Replacements in a helical minibinder against a PadR family regulator

The starting design is a 76-residue minibinder that lays two helices across a largely helical surface of its target, a PadR family transcriptional regulator from Bacteroidota. Every complex here is a computed model, and every binding outcome a prediction rather than a measurement.

Target sequence: MTVISNQLYSGSLKTIVLKLLKEEGPVHGYALTRRVEEITGGKIKLTYGALYPILHKLEQEKAVVTTTGIHNNRTRVYYSLTPKGESVAVSKINELREFIESLQKIIEPQAGLNYA

Starting design: DEEFRAEIDRKIDEYERESDEIFAQMRAHVAALLSGELSAEDAAESRKAIRQLIEELTAVNEKYFEEFDALVKAHQ

At one end of the interface, binder Phe23, Met26, Val30, Leu33, Leu34 and Ile50 cover a hydrophobic patch made of target Leu8, Phe99, Leu103, Ile106 and Ile107. At the other, binder Ile8, Ile12 and Phe68 gather around target Pro53. Nearby, binder Asp13 and Glu16 form salt bridges with target Lys57 and Lys14, respectively. Each round modifies the working design, meaning the best so far, and is judged against it.

Round 1 tries D13W+R47L, which is inferior by the score and is dropped. Binder Asp13 pairs with target Lys57, whereas tryptophan finds no lasting partner. Binder Leu47 still touches target Ile106 but lacks the arginine's hydrogen bond to that backbone, and binder positions 47 and 50 both lose target Ile107. Either replacement could be responsible.

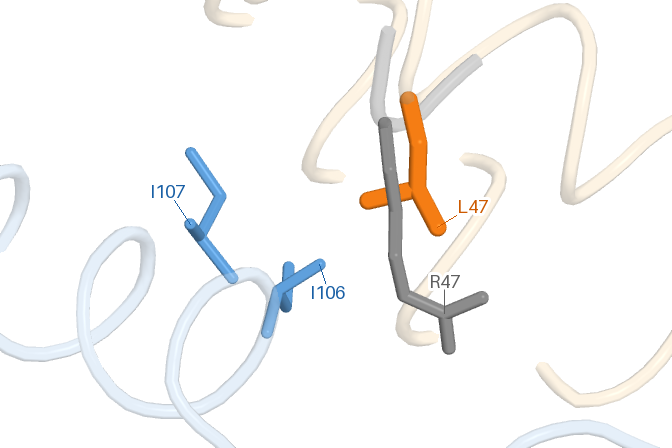
R47L beside target Ile106 and Ile107, with the old side chain in gray, the new one in orange and target residues in blue. Here and below, any dashes link polar atoms that lie close in one sampled model; the text goes by what most predictions agree on, which may be fewer bonds.

In round 2, Y15W+N61S is predicted to be damaging. Binder Tyr15 only grazes target Ser10 and Gly11, while the larger tryptophan rests on target Leu13 and Ile54. Binder Ser61 preserves the asparagine's hydrogen bond to the backbone of target Ser10. Binder Phe68 loses target Ala50, but the contacts offer no clear explanation, and the pair is discarded.

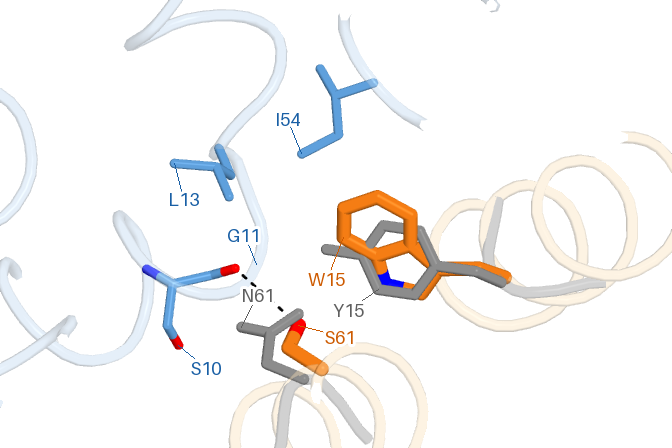
Y15W+N61S with target Ser10, Gly11, Leu13 and Ile54.

Round 3 makes T58G, and the score hardly moves. Binder Thr58 merely brushes target Gln7, so there is probably little to lose when glycine removes the side chain. Threonine stays, since a tie does not displace the working design.

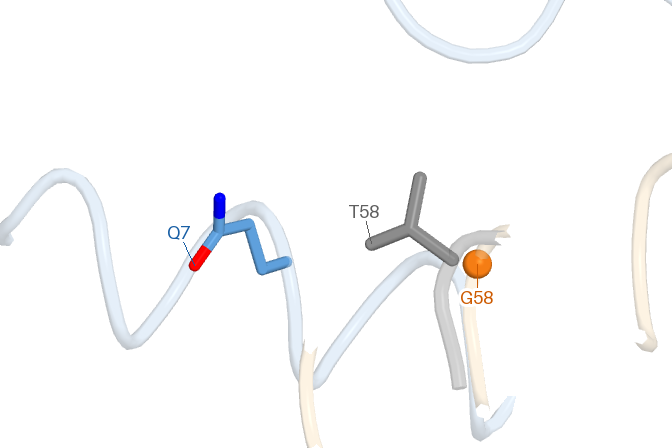
T58G next to target Gln7.

Round 4 combines D13G+L33V+F68R and is far inferior by the score. The variant cannot be placed reliably on the target, so its contacts are unknown. The original binder residues supply the bridge to target Lys57, packing on target Ile106, and an aromatic cover for target Ala50 and Pro53. Removing a charge pair while bringing arginine to a nonpolar surface is plausibly costly, although no single cause is isolated. None is kept.

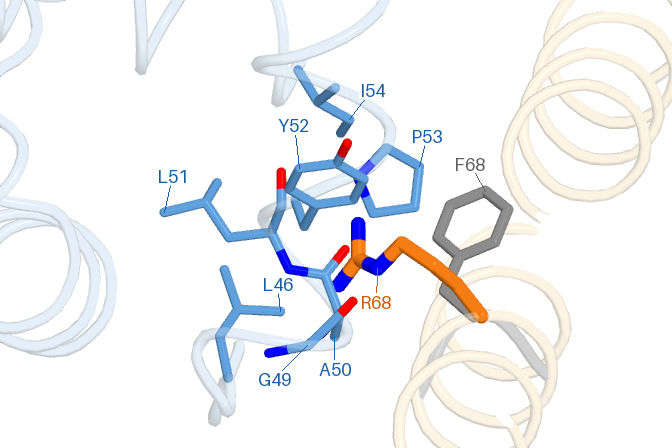
F68R, with the variant laid onto the earlier design's pose, among target residues including Ala50, Pro53 and Ile54.

I12Y+F23I, in round 5, is predicted to be tolerated, without gain. Binder Tyr12 keeps the isoleucine's contacts with target Pro53 and Lys57 and adds target Ile54. Binder Ile23, however, scarcely reaches target Phe99, where phenylalanine packs against that residue, Leu8 and Gly11. Binder Phe68 also loses target Ala50. Gains and losses may cancel, and the working design stands.

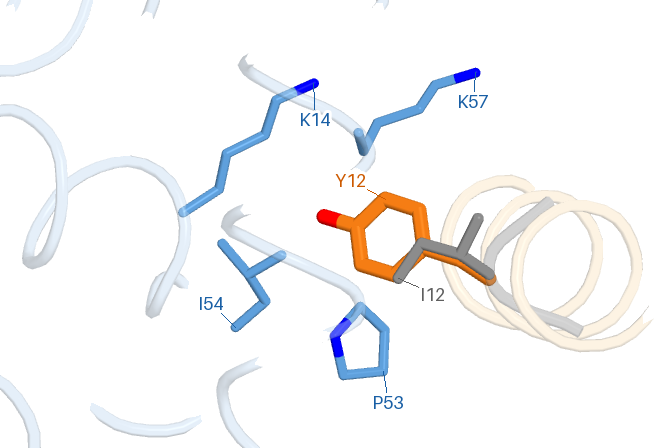
I12Y with target Lys14, Pro53, Ile54 and Lys57.

Round 6 tests D69L alone, and it is predicted to be damaging. Binder Asp69 lies against Thr47, in a target loop, and hydrogen-bonds to it. Leucine cannot make that bond and holds no stable contact. A new bond from binder Ser19 to the backbone of target Gly11 apparently fails to compensate. This suggests that position 69 needs a polar partner for the threonine, and aspartate is retained.

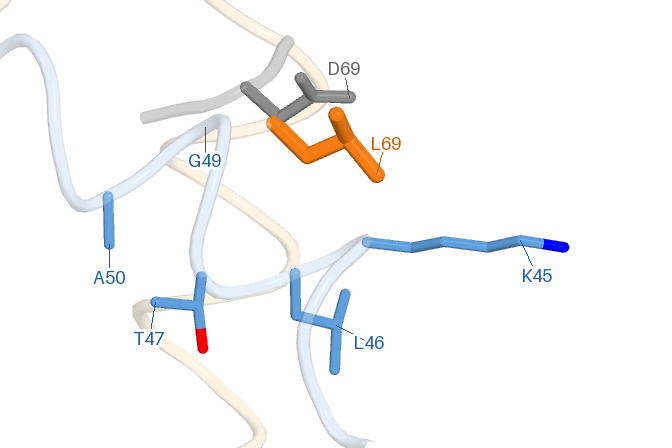
D69L near target Lys45, Leu46, Thr47, Gly49 and Ala50.

Round 7 brings F68I+D69L, which is predicted to be severely damaging and is set aside. No dependable arrangement emerges to show what becomes of binder Phe68's packing on target Ala50 and Pro53, or binder Asp69's bond to target Thr47. Because the decline exceeds that of D69L alone, losing the aromatic ring probably adds harm of its own.

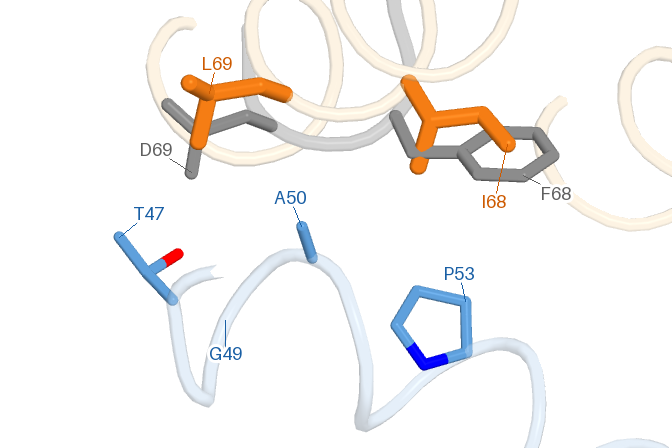
F68I+D69L with target Thr47, Gly49, Ala50 and Pro53.

With I12V+I54L, round 8 is superior by the score. Binder Val12 holds the same target residues as isoleucine, Pro53 and Lys57. At binder position 54, isoleucine meets only target Gln7, while leucine also reaches target Ile4 and Leu8. Leucine branches farther from the backbone, which may suit this surface. Elsewhere, binder Tyr15 and Phe68 gain the target's Ile54, and binder Asp69 gains target Ala50. The replacements share the credit, and both enter the working design.

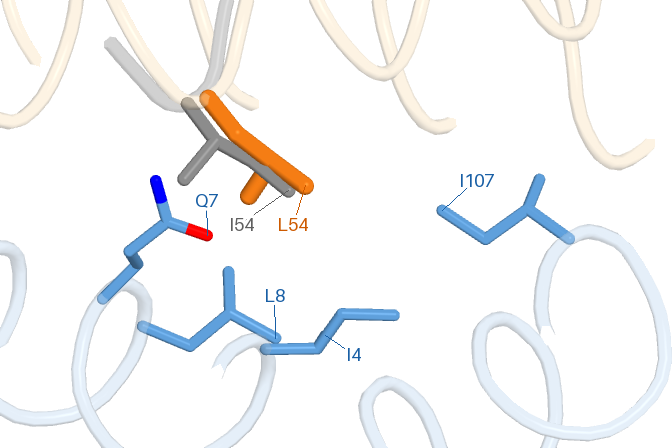
I54L among target Ile4, Gln7, Leu8 and Ile107.

Round 9, Y15W+R51Y+D69E, comes out about level with the new working design and is not adopted. Binder Trp15 rests on target Ile54 as tyrosine does. Binder Tyr51 trades the arginine's glancing contact with target Ile107 for packing on target Ile4, and binder Asn61 gains a hydrogen bond to target Ser10. Binder Glu69 preserves the bond to target Thr47, consistent with the carboxylate mattering more than side-chain length.

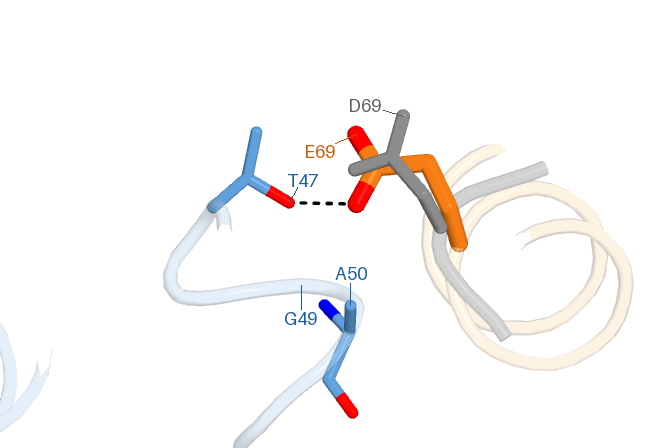
D69E beside target Thr47, Gly49 and Ala50.

In round 10, D9T is predicted to be advantageous. Binder Asp9 hydrogen-bonds to target His56, whereas threonine bonds to target Gln60, one helical turn along. The gain belongs to this single replacement, which is carried forward. A neutral hydroxyl may suit the site better than a charge, though swapping one bond for another does not itself explain the result.

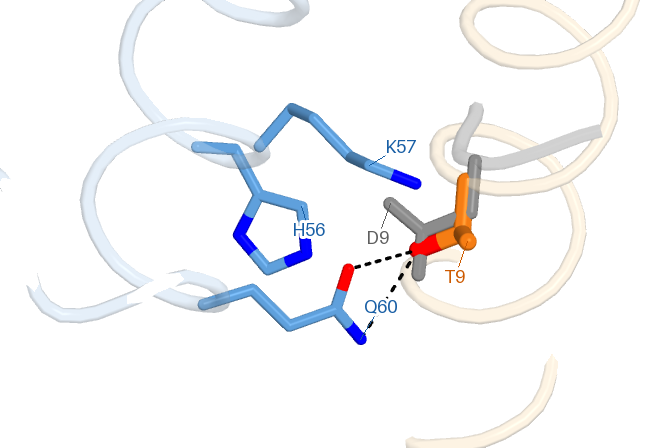
D9T with target His56, Lys57 and Gln60.

Round 11 introduces V30A, predicted to be tolerated with no real change. Binder Val30 sits against target Phe99, Leu103 and Ile106, which alanine only skims. Binder Ile50 gains target Ile107, perhaps offsetting the loss. The working design is unchanged.

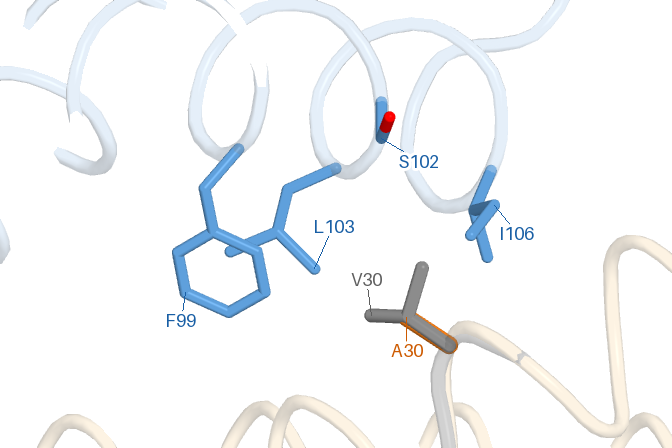
V30A facing target Phe99, Ser102, Leu103 and Ile106.

L33Y+L54I leaves the score about the same in round 12 and is not kept. Binder Tyr33 covers target Ile106 as leucine does. Returning binder position 54 to isoleucine keeps target Gln7 but gives up target Leu8. Binder Phe23 and Val30 also lose target Leu8 and Phe99, respectively, and binder Arg47 loses its backbone bond. These losses leave the tie unexplained, and it cautions against crediting round 8 to leucine alone.

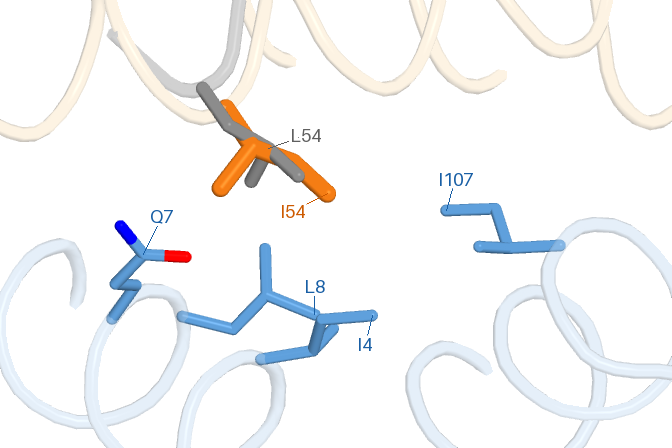
L54I among target Ile4, Gln7, Leu8 and Ile107.

Round 13 reverses a charge with E41K and is predicted to be neutral. Neither side chain at binder position 41 engages the target, the likely reason. Binder Ser19 loses its bond to target Gly11 and binder Val30 its contact with target Phe99, at no evident cost. Glutamate remains.

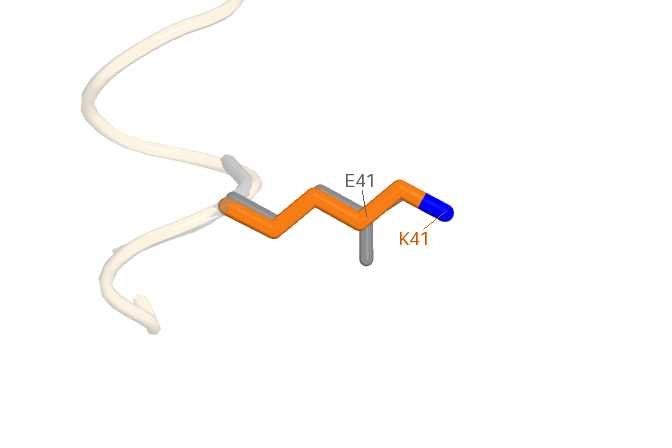
E41K, with no target residue close enough to be drawn.

In round 14, L33I is comparable by the score. Both isomers at binder position 33 lean on target Ile106, suggesting that this contact accepts several hydrophobic shapes. The working design keeps leucine.

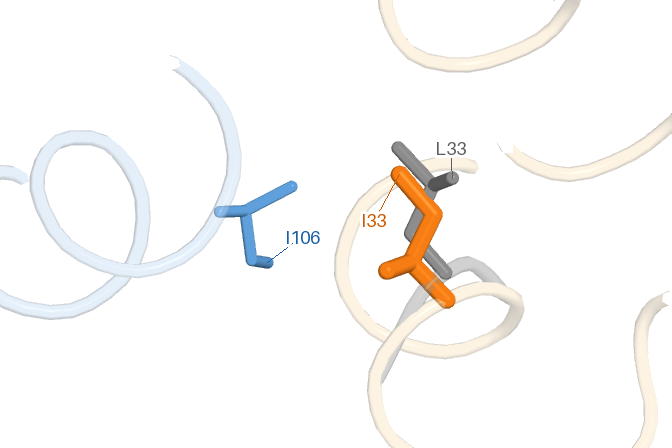
L33I against target Ile106.

Round 15 applies S19I+V30A+N61S, and the result is superior by the score. Binder Ile19 exchanges the serine's backbone hydrogen bond for packing on target Gly11, whose lack of a side chain may leave room for a larger neighbor. Binder Ser61 keeps the bond to the backbone of target Ser10 and now nestles against it, while binder Ala30 again only skims the patch that valine covers. Binder Leu57 gains target Leu8 and binder Thr58 bonds to target Ser10, although binder Tyr15 and Phe23 lose target Ile54 and Gly11, respectively. V30A alone is neutral, so the benefit probably involves the other replacements or the combination. All three are adopted.

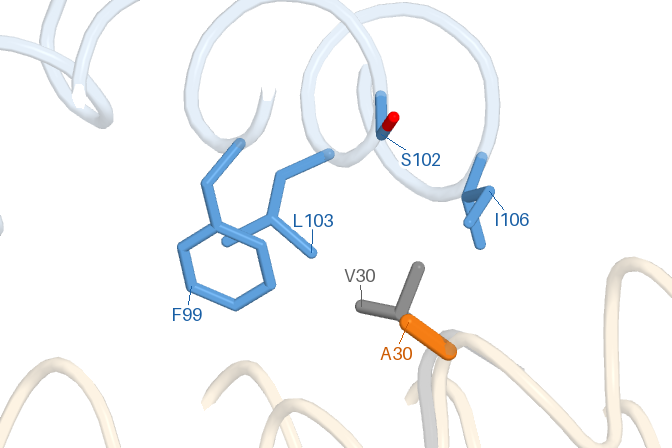
V30A with target Phe99, Ser102, Leu103 and Ile106.

Round 16 tries R5K+Y15S+R47D, which is predicted to be tolerated but brings no gain and is not retained. Binder Lys5 lies on target His56 as arginine does. Binder Ser15 loses the tyrosine's hydrogen bond to the backbone of target Ser10. Binder Asp47 makes only faint contact with target Ile106 and Ile107, where arginine bonds to the first and packs on the second. Those interactions appear dispensable here, hinting that D13W is the costlier part of round 1.

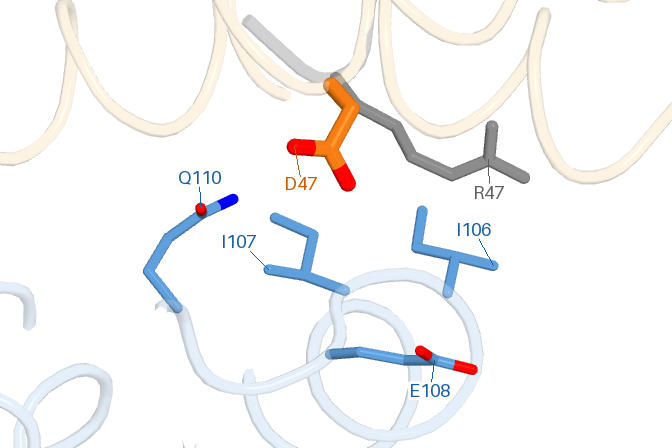
R47D near target Ile106, Ile107, Glu108 and Gln110.

The best design overall comes from round 15 and carries D9T+I12V+S19I+V30A+I54L+N61S. It is far superior to the start by the score, and its interface is modeled with confidence.

Final design: DEEFRAEITRKVDEYEREIDEIFAQMRAHAAALLSGELSAEDAAESRKAIRQLLEELTAVSEKYFEEFDALVKAHQ

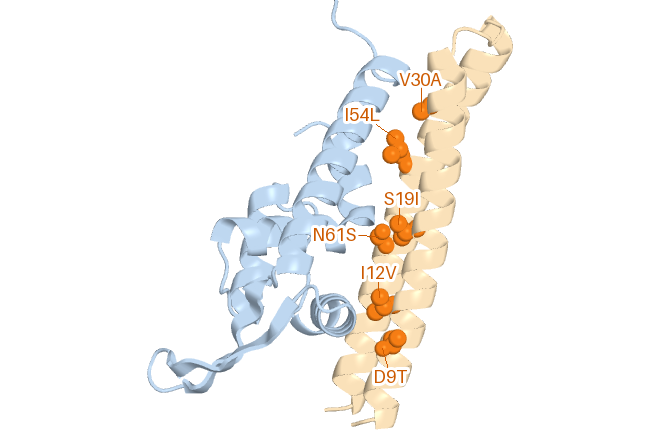
The whole final complex, with the target in pale blue, the binder in pale orange and side chains that differ from the start as orange spheres.

The predictions favor a binder with hydrophobic cover at both ends of the site. Binder Phe23, Met26, Leu33, Leu34 and Ile50 serve the target patch running from Phe99 to Ile107. Binder Ile8, Val12, Phe68 and Val72 surround target Pro53, with binder Phe65 on target Leu13 and Leu46. In between, the favored combination sets aliphatic binder Ile19, Leu54 and Leu57 along the target helix from Ile4 to Gly11, and offers target Ser10 the small hydroxyl side chains of binder Thr58 and Ser61.

Among polar residues, the predictions favor threonine at binder position 9 for target Gln60, and aspartate or glutamate at binder position 69 for target Thr47. The best design also keeps binder Asp13 and Glu16 opposite the target lysines, though the latter is never varied. Binder positions 30, 33 and 41 appear permissive. Leucine at binder position 69 is the clearest thing to avoid. Giving up the binder's ring at 68 or acid at 13 also looks unfavorable for predicted binding, although that evidence comes only from combined replacements.